# Reading an antibody interface on a DHHA1 domain-containing protein

The surface covered by the binder consisted mainly of two helical stretches, a glycine-rich loop and the edge of a nearby sheet. It belonged to a DHHA1 domain-containing protein from a Flavobacteriales bacterium, and the binder was an antibody Fv.

Target sequence: MNYGLSVKGVRLAAFFMERPDRVKISMRSKGLLPVDRFLSAHFDGGGHANAAGGQSTAPLPEVVARFMELLPSFIAAHPE

Starting Fv: VH: DVQLQESGPSLVKPSQTLSLTCSVTGDSITRGGWSWIRKFPGNRLEYMGYVNSAGKTYYNPSLKSRISITRDTSKNQYYLDLNSVTTEDTATYYCANRFKDYWGQGTLVTVSA VL: DIVLTQSPATLSVTPGNSVSLSCRASQSIGSFLHWYQQKSHESPRLLIKAASKLVSGIPSRFSGSGSGTDFTLSINSVETEDFGMYFCQQYLEPIVTFGGGTKLEIK

Predicted complex (target, then binder):
């Protein structure tokens, strides 16, 4: 499941992939938003500032809902 | 169903290494993040660091040269090593999950000559 | 490093009265703030997540508000079981930080 977002000039994409035991998350961004810190802080992840991965053992609908809940606040706390 | 339990010495001498074990049941330490947190006698909490599912560690900068967090996935345990302790390291040490509200009961470690 | 400043350090209250506890962040943390309770000889217990979301099983007399840098935990009609320490925690970054705590004690 793929999402593309643009918030005040911040462009990012997120991909959610179901696995037997977890949901895997991949994020890419343009600009200064540190998606690696978002995923490491909230989704057991890491990577590079513009290309990072994460994961969760929660069901996919719950993972997506939590992701969409947290991301706007994270973007607001990291203004460009 | 998830339980975390700290174990290790209750007394450590200054300049030695404080070593603690967290035993986890009901969840795999290969998933999520697993933390060490301590509470000083004055009720101040300090987050020490965590290890994530990939084995990458994140440490509080105030401890960066003294702390090591490791794990043994075959035993479902993770560990704290804190080097060169002083009496200021006397605290109750908790293991906890980084992403869910799971805490151990805590273990008091006193650093005294 | 994100510093959380809690006030007051100690709050004495007669059971039945209502109280508010303050937590201020040194920079904007959005809504990335948790409130914990810790009673003597117990591990911390999560009360409020994401500044305002009451955790399942926590009494409805607890509530949280605020965003950015200024946050409040409110306890409506304090009960004797509520006495203990209260900590705010920011989780915006991989390394979290805690406030200095507020001790809630009987007047």
């Amino acid at each position: 499941m793929n999402y593309g977002l643009s918030v005040k000039g911040v462009r990012l994409a997120a991909f959610f992939m179901e696995r037997p035991d977890r949901v895997k998350i991949s994020m890419r961004s343009k600009g200064l938003l540190p998606v690696d810190r978002f995923l490491s802080a909230h989704f057991d992840g890491g990577g590079h500032a513009n290309a990072a991965g994460g994961q969760s053992t929660a069901p996919l609908p719950e993972v997506v809902a939590r992701f969409m809940e947290l991301l706007p606040s994270f973007i607001a706390a990291h203004p460009e | 169903d998830v339980q975390l339990q700290e174990s290790g010495p209750s007394l450590v001498k200054p300049s030695q290494t404080l070593s603690l074990t967290c035993s986890v049941t009901g969840d795999s330490i290969t998933r999520g993040g697993w933390s060490w947190i301590r509470k000083f006698p004055g009720n101040r909490l300090e987050y020490m660091g965590y290890v994530n599912s990939a084995g990458k560690t994140y440490y509080n900068p105030s401890l960066k040269s003294r702390i090591s967090i490791t794990r043994d996935t075959s035993k479902n345990q993770y560990y704290l090593d804190l080097n060169s302790v002083t009496t200021e390291d006397t605290a109750t040490y908790y293991c906890a999950n980084r992403f869910k509200d799971y805490w151990g009961q805590g273990t008091l470690v006193t650093v005294s000559a | 490093d994100i510093v959380l400043t809690q006030s007051p350090a100690t709050l004495s209250v007669t059971p039945g009265n209502s109280v508010s506890l303050s937590c201020r962040a040194s920079q904007s943390i959005g809504s990335f703030l948790h409130w914990y309770q810790q009673k003597s000889h117990e591990s911390p217990r999560l009360l409020i997540k994401a500044a305002s979301k009451l955790v399942s099983g926590i009494p409805s007399r607890f509530s949280g508000s605020g965003s950015g840098t200024d946050f409040t935990l409110s306890i409506n009609s304090v009960e004797t079981e509520d006495f203990g320490m209260y900590f705010c925690q920011q989780y915006l970054e991989p390394i979290v930080t805690f406030g200095g705590g507020t001790k809630l004690e009987i007047k």

Every structure, and every verdict on whether binding rose, fell or held, was computed rather than measured. Numbering is sequential along each chain, and residues with no heavy-chain or light-chain label are the target's. Each candidate was built from, and compared with, the best design so far, called the incumbent.

## The central patch around target H42

The first candidate combined heavy-chain R31I with light-chain E93Q. The arginine had rested against target T57, while the glutamate had formed a salt bridge with R37 and a hydrogen bond with H78. The predicted effect on binding was neutral, so the starting design stayed. Isoleucine kept the T57 contact and glutamine only grazed A41, suggesting that the lost polar contacts were either dispensable here or offset.

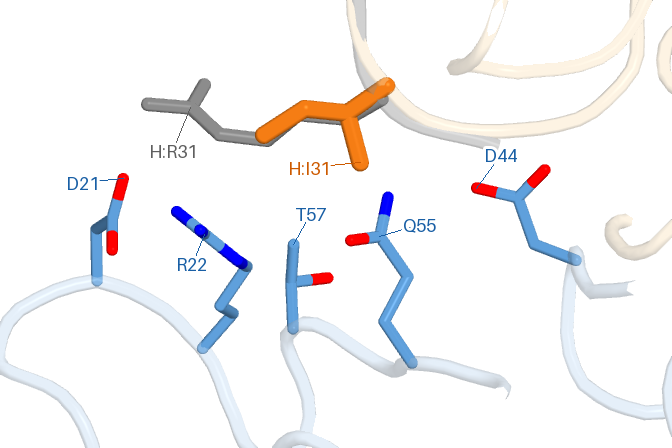
Heavy-chain R31I, with the old side chain in gray, the new one in orange, and target D21, R22, D44, Q55 and T57 in blue. These views use one predicted model apiece and draw its polar contacts as dashes; the discussion ignores those that don't recur across predictions.

Heavy-chain F99Y added a hydroxyl to a CDR-H3 ring that lay against target H42 and D44. The mutation was predicted to strengthen binding and was carried forward. Tyrosine preserved that packing and hydrogen-bonded to the backbone of S40 and D44. The gain probably came from satisfying backbone polar groups without giving up the ring.

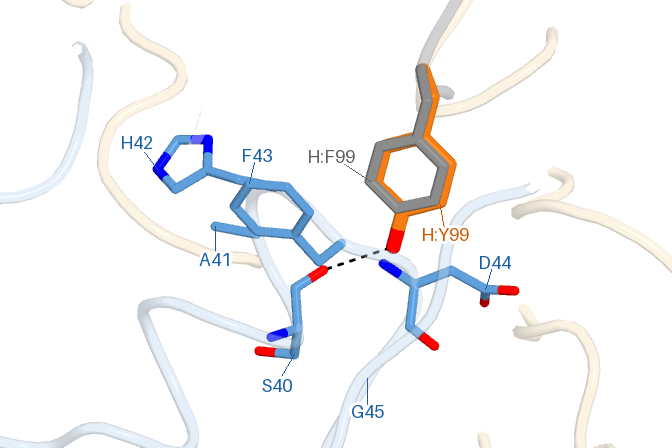
Heavy-chain F99Y beside target S40 through G45.

Heavy-chain Y50F came with light-chain F32I. The tyrosine had hydrogen-bonded to the target's S40 backbone, and the phenylalanine had touched H42, L70, S73 and F74. Modelling made this a likely better binder than the incumbent, and both mutations were kept. Heavy-chain F50 only brushed S40, light-chain I32 touched just L70 and S73, and light-chain L92 left H78. These sparser contacts did not explain the gain, and neither mutation could be credited alone.

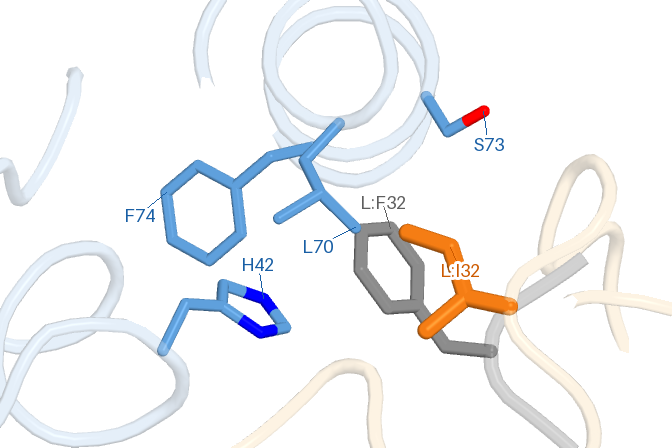
Light-chain F32I with target H42, L70, S73 and F74.

## The helical face and the adjoining loop

Heavy-chain Y99H altered the ring on target H42 and D44, while light-chain L92R replaced a leucine lying on F74 and A77. The variant was predicted to perform far worse than the incumbent. It could not be placed reliably on the target, so its contacts were unknown. Forcing a charge onto a nonpolar patch was one plausible cost, and shrinking the central ring another.

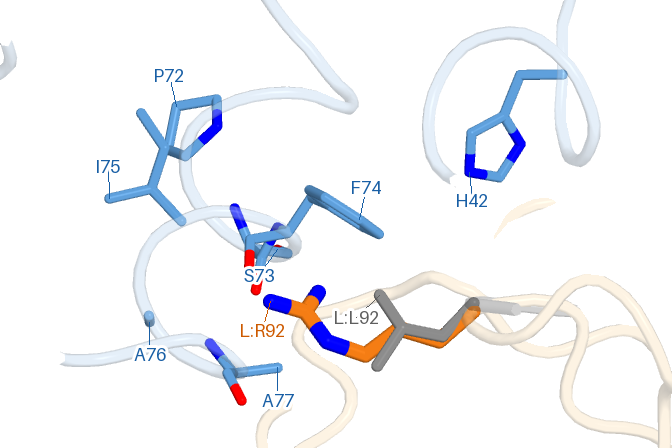
Light-chain L92R, laid onto the earlier design's pose, near target H42 and P72 through A77.

Heavy-chain S53K was paired with light-chain L92Q. The serine had hydrogen-bonded to target D44 and Q55, and the leucine had covered F74 and A77. With both in place, predicted binding fell sharply, and no dependable pose emerged. Lysine may have been too long for the serine's niche, or glutamine too polar for the leucine's.

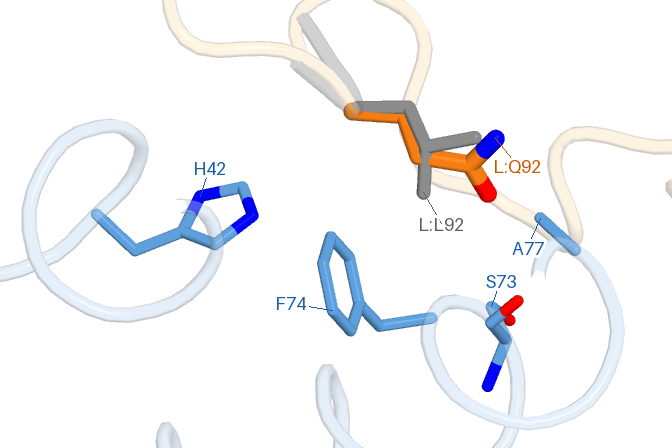
Light-chain L92Q, superimposed on the earlier design's pose, with target H42, S73, F74 and A77.

Heavy-chain Y58E and Y99E joined light-chain Y91I. The first of these tyrosines had contacted target S40 and the G45 backbone, the second S40, H42 and D44, and the third H42. In summary, the computed change was neutral, and the incumbent stayed. Heavy-chain E58 hydrogen-bonded to S40 and took over the R37 salt bridge from light-chain E93, while light-chain I91 still met H42. Heavy-chain E99 sat near the like charge of D44, so favorable and unfavorable electrostatics may have cancelled.

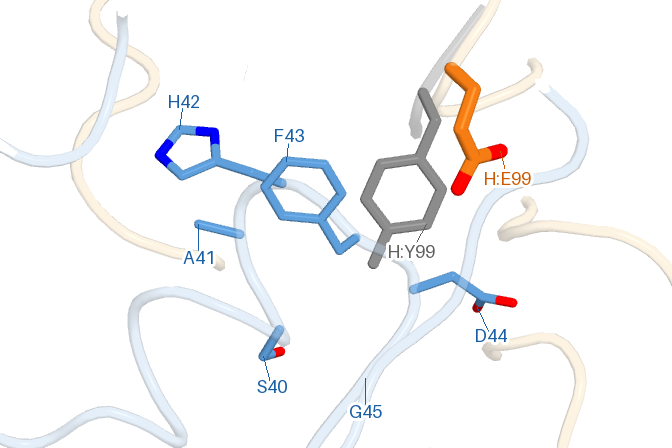
Heavy-chain Y99E beside target S40 through G45.

Another candidate carried heavy-chain Y58Q with light-chain I32S and P94Y. The tyrosine had engaged target S40 and G45, the isoleucine L70 and S73, and the proline R37 and A41. The modelled effect on binding was strongly negative. Light-chain Y94 lay against R37, S40 and A41, but the glutamine and serine hardly reached the target, and light-chain E93 lost its salt bridge. The added ring apparently could not repay these losses, and may have caused some.

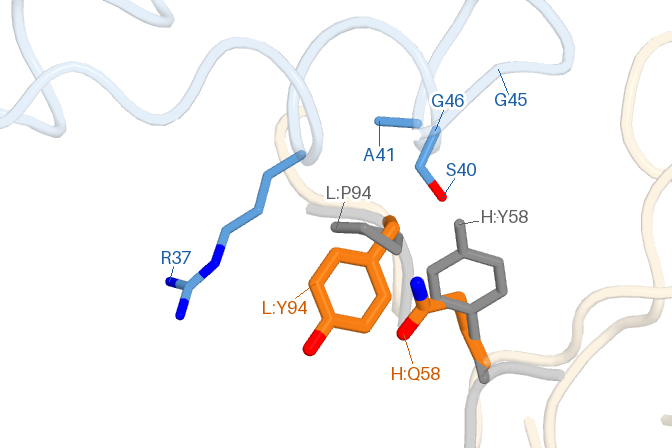
Light-chain P94Y and heavy-chain Y58Q with target R37, S40, A41, G45 and G46.

## The rim and its charged residues

Heavy-chain R31Y and light-chain V55L and I95L changed residues that had no persistent target contact in the incumbent. Together they were predicted to strengthen binding, and all were carried forward. The new tyrosine lay against target R22, while neither leucine engaged the target. In CDR-H2, heavy-chain N52 and A54 settled against D44 and G45, and heavy-chain K56 formed a salt bridge with D36. Some contacts lapsed, including the bond from heavy-chain Y99 to the D44 backbone. A closer fit of CDR-H2 may have produced the gain, though no mutation was isolated.

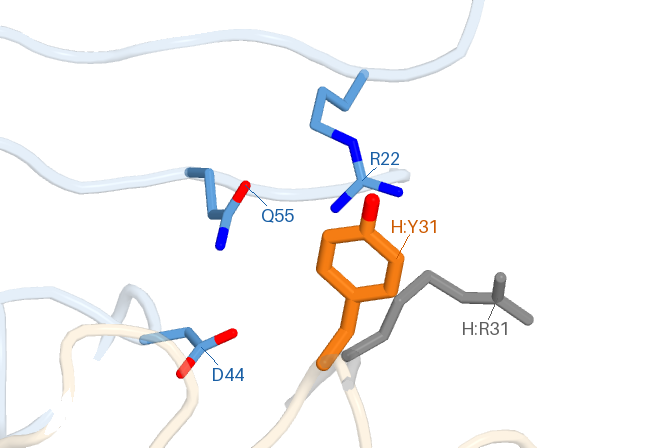
Heavy-chain R31Y with target R22, D44 and Q55.

Heavy-chain R98F was tested with light-chain K53Y and E93D. The arginine had packed against target A41 and bonded to its backbone, the lysine had paired with E69, and the glutamate had held R37 and H78. By prediction, this was likely a much poorer binder than the incumbent. Aspartate kept the glutamate's partners, but phenylalanine retained only the A41 packing, and tyrosine found no lasting contact. The lost backbone bond and E69 salt bridge were therefore the likelier causes.

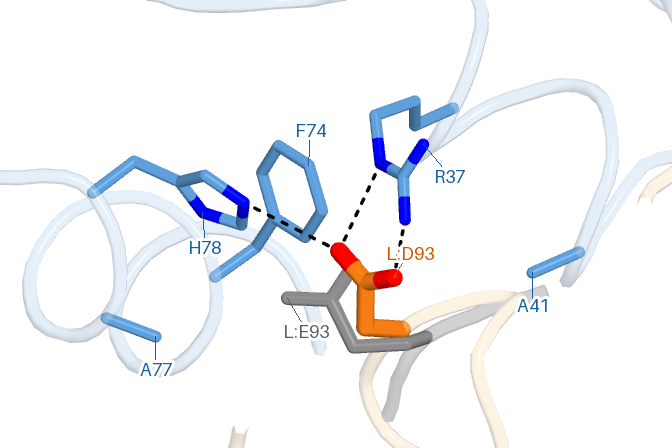
Light-chain E93D with target R37, A41, F74, A77 and H78.

## Where the two chains meet the target

Light-chain Y91I, on its own, replaced a tyrosine that by now only skimmed target A41 and H42. The variant performed worse than the incumbent in the predictions. Isoleucine did pack against H42, yet heavy-chain N52, A54 and K56 lost their packing along D44 to G46. The tyrosine may have helped position the two chains, a role its own target contacts would not reveal.

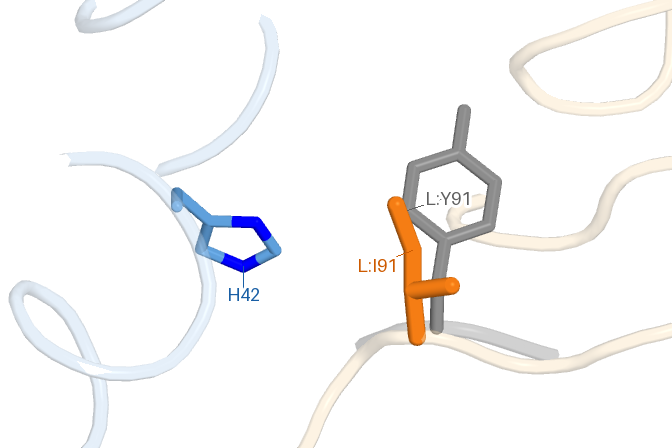
Light-chain Y91I next to target H42.

Heavy-chain N52V and Y58D were combined with light-chain E93N. The asparagine had contacted target D44 and the G45 backbone, the tyrosine S40, and the glutamate R37 and H78. With these in place, computed binding stayed level, and the incumbent remained. Valine made little contact, and light-chain N93 kept only the H78 bond, but heavy-chain D58 paired with R37. As with heavy-chain E58 earlier, an acid here seemed able to take over that salt bridge.

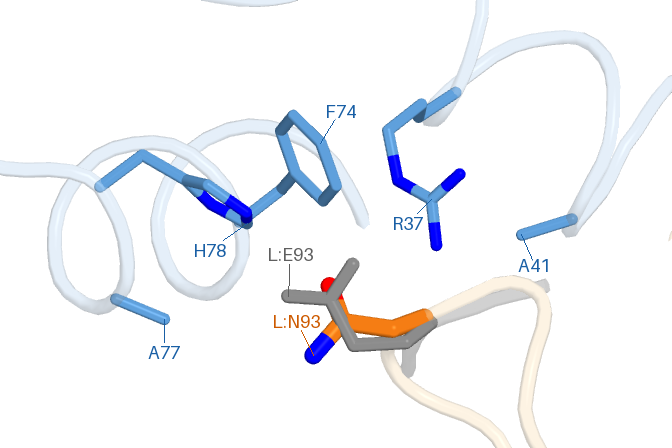
Light-chain E93N with target R37, A41, F74, A77 and H78.

Heavy-chain Y99F removed the hydroxyl from a residue that bonded to the target's S40 backbone and lay across S40, A41, H42 and D44. The prediction amounted to a setback. Phenylalanine still covered A41, H42 and D44 but lost S40, and heavy-chain N52 and A54 loosened from the loop. New contacts from heavy-chain Y31 apparently did not compensate. Tested alone in both directions, the hydroxyl was favored each time.

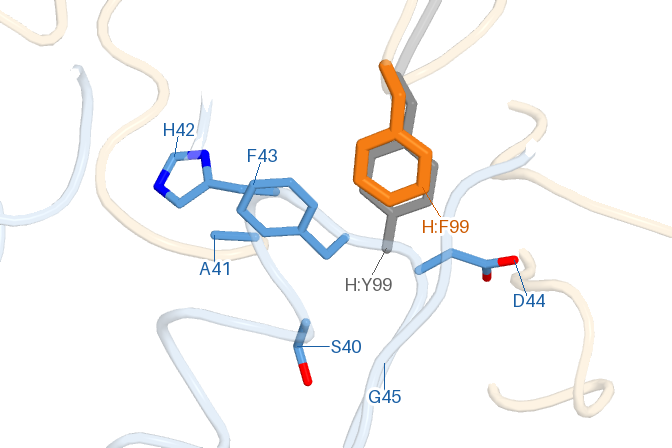
Heavy-chain Y99F beside target S40 through G45.

Light-chain G30S and E93Q changed a glycine that scarcely reached target S73 and the glutamate that held R37 and H78. Their expected effect on binding was negative. Serine gained a hydrogen bond to S73, whereas glutamine merely rested on H78. Losing the R37 salt bridge with no replacement was a plausible cause. However, the first candidate had tolerated the same glutamine, so the serine or the changed background may have mattered.

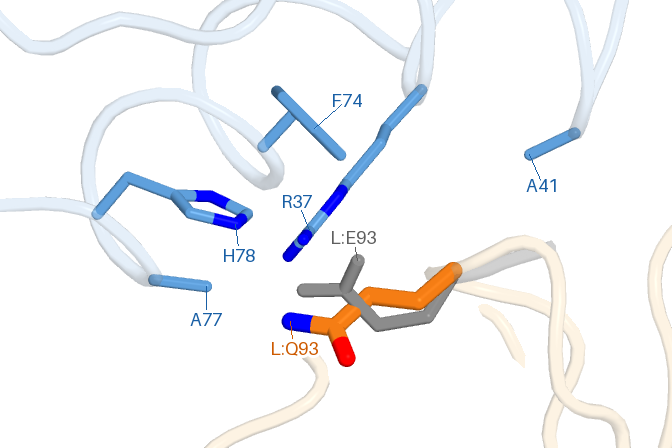
Light-chain E93Q with target R37, A41, F74, A77 and H78.

Light-chain I32F and Y91N replaced the isoleucine on target L70 and the tyrosine at the fringe of A41 and H42. The pair was predicted to weaken binding. Phenylalanine reached H42, S73 and F74, while asparagine stayed marginal. Heavy-chain K56 lost its D36 salt bridge, and light-chain L92 lost its backbone bond to H42. Either mutation might have shifted the Fv enough to outweigh the broader local packing.

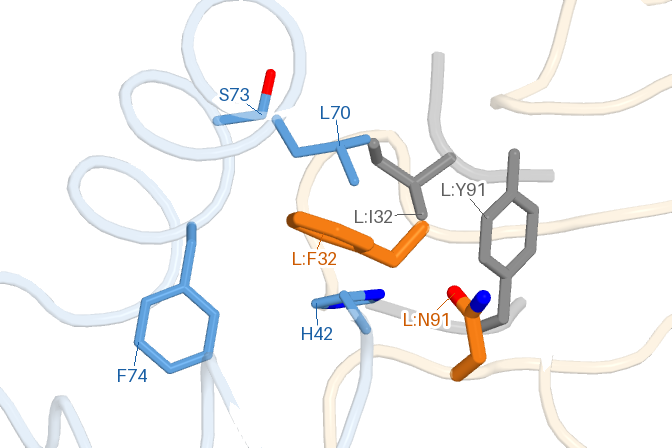
Light-chain I32F and Y91N with target H42, L70, S73 and F74.

## CDR-H2 and the glycine-rich loop

Heavy-chain S53D and Y99L came with light-chain Y91D. The serine had bonded to target D44 and Q55, the heavy-chain tyrosine had covered the central patch, and the light-chain tyrosine had skirted A41 and H42. The calculations marked this as likely a far poorer binder than the incumbent. No trustworthy arrangement was found, but new acids near D44 could have been repelled, and leucine could not supply the tyrosine's hydrogen bond.

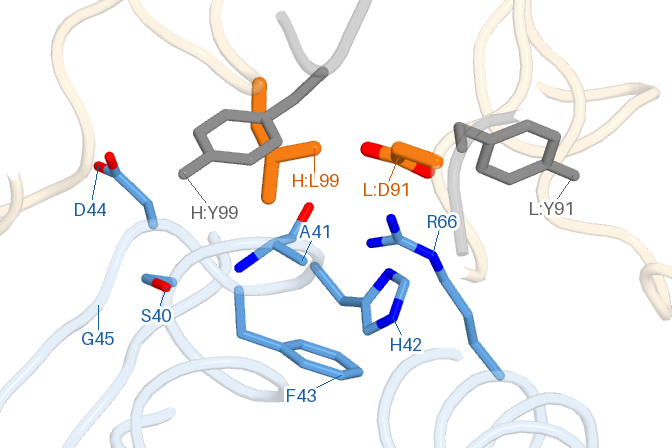
Heavy-chain Y99L and light-chain Y91D with target S40 through G45 and R66.

Heavy-chain S53G and Y58P were joined by light-chain P94N. The original residues had engaged, respectively, target D44 and Q55, S40, and R37 and A41. The variant was predicted to perform far worse than the incumbent, and its pose was uncertain. Glycine loosens a backbone and proline constrains it, so CDR-H2 may have lost its shape along with its hydroxyls.

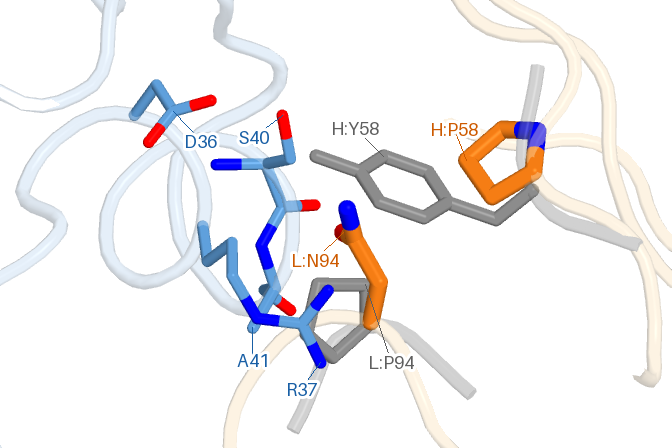
Light-chain P94N and heavy-chain Y58P, laid onto the earlier design's pose, near target D36, R37, S40 and A41.

Heavy-chain N52T and R98M accompanied light-chain G30A. The asparagine and arginine had bonded to the target backbone at G45 and A41, respectively, while the glycine had just brushed S73. With these mutations, modelled binding fell steeply, and the complex could not be resolved with confidence. Methionine cannot donate arginine's hydrogen bond, which echoed heavy-chain R98F, although neither replacement was tested alone.

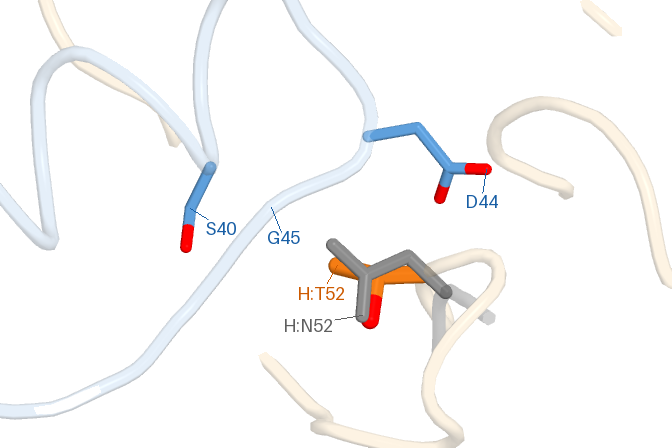
Heavy-chain N52T, superimposed on the earlier design's pose, with target S40, D44 and G45.

Heavy-chain Y58F and light-chain Y91L replaced one tyrosine that hydrogen-bonded to target S40 and another that lightly touched A41 and H42. The computed verdict was a setback. Phenylalanine kept the S40 packing without the bond, and leucine remained peripheral. The CDR-H2 packing lost with light-chain Y91I disappeared again, hinting that the light-chain mutation contributed.

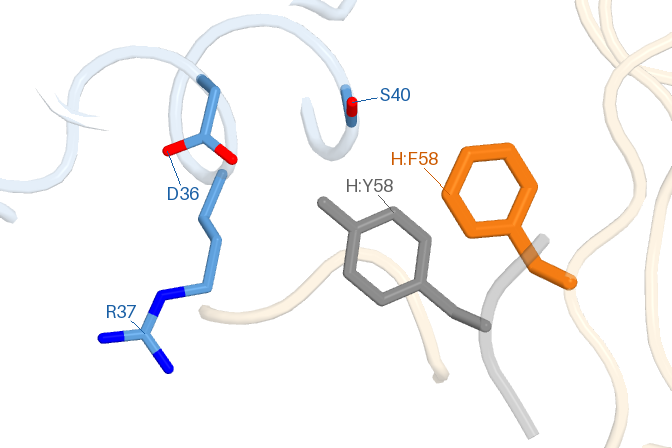
Heavy-chain Y58F with target D36, R37 and S40.

## The interface as a whole

The best design carried heavy-chain R31Y, Y50F and F99Y with light-chain F32I, V55L and I95L. Its interface was modelled with confidence, and it was predicted to bind far better than the starting Fv.

Final Fv: VH: DVQLQESGPSLVKPSQTLSLTCSVTGDSITYGGWSWIRKFPGNRLEYMGFVNSAGKTYYNPSLKSRISITRDTSKNQYYLDLNSVTTEDTATYYCANRYKDYWGQGTLVTVSA VL: DIVLTQSPATLSVTPGNSVSLSCRASQSIGSILHWYQQKSHESPRLLIKAASKLLSGIPSRFSGSGSGTDFTLSINSVETEDFGMYFCQQYLEPLVTFGGGTKLEIK

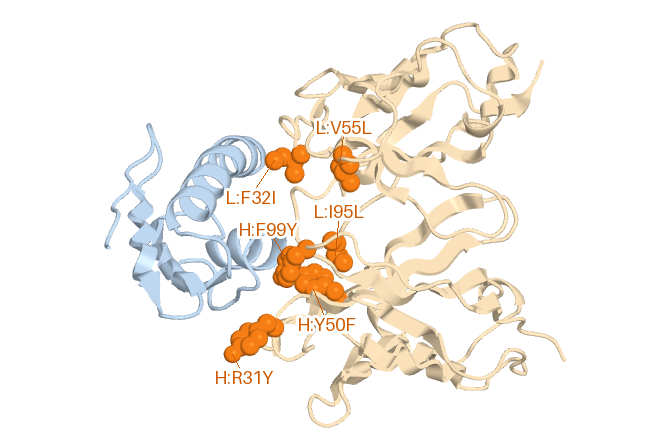
The final complex, with the target in pale blue, the binder in pale orange, and side chains that differ from the start as orange spheres.

The predictions favored a binder that both covered target S40 through G45 and hydrogen-bonded to its backbone. The clearest preference was tyrosine over phenylalanine at heavy-chain 99. Combined mutations also pointed, less directly, to a small hydroxyl-bearing residue at heavy-chain 53 for D44 and Q55, and to arginine at heavy-chain 98 for the A41 backbone.

On the helices, the favored design used nonpolar side chains: light-chain I32 on L70, light-chain L92 on F74, and light-chain P94 on R37 and A41. Around them it matched charges, with heavy-chain K56 facing D36, light-chain K53 facing E69, and light-chain E93 facing R37, a role that an acid at heavy-chain 58 could apparently assume. Heavy-chain Y31 covered R22 at the rim.

The predictions argued against polar or charged residues at light-chain 92 and against replacing heavy-chain S53 or R98, though these were only tried alongside other mutations. They also favored keeping light-chain Y91, which made little target contact itself but appeared to support the fit of CDR-H2 against the glycine-rich loop.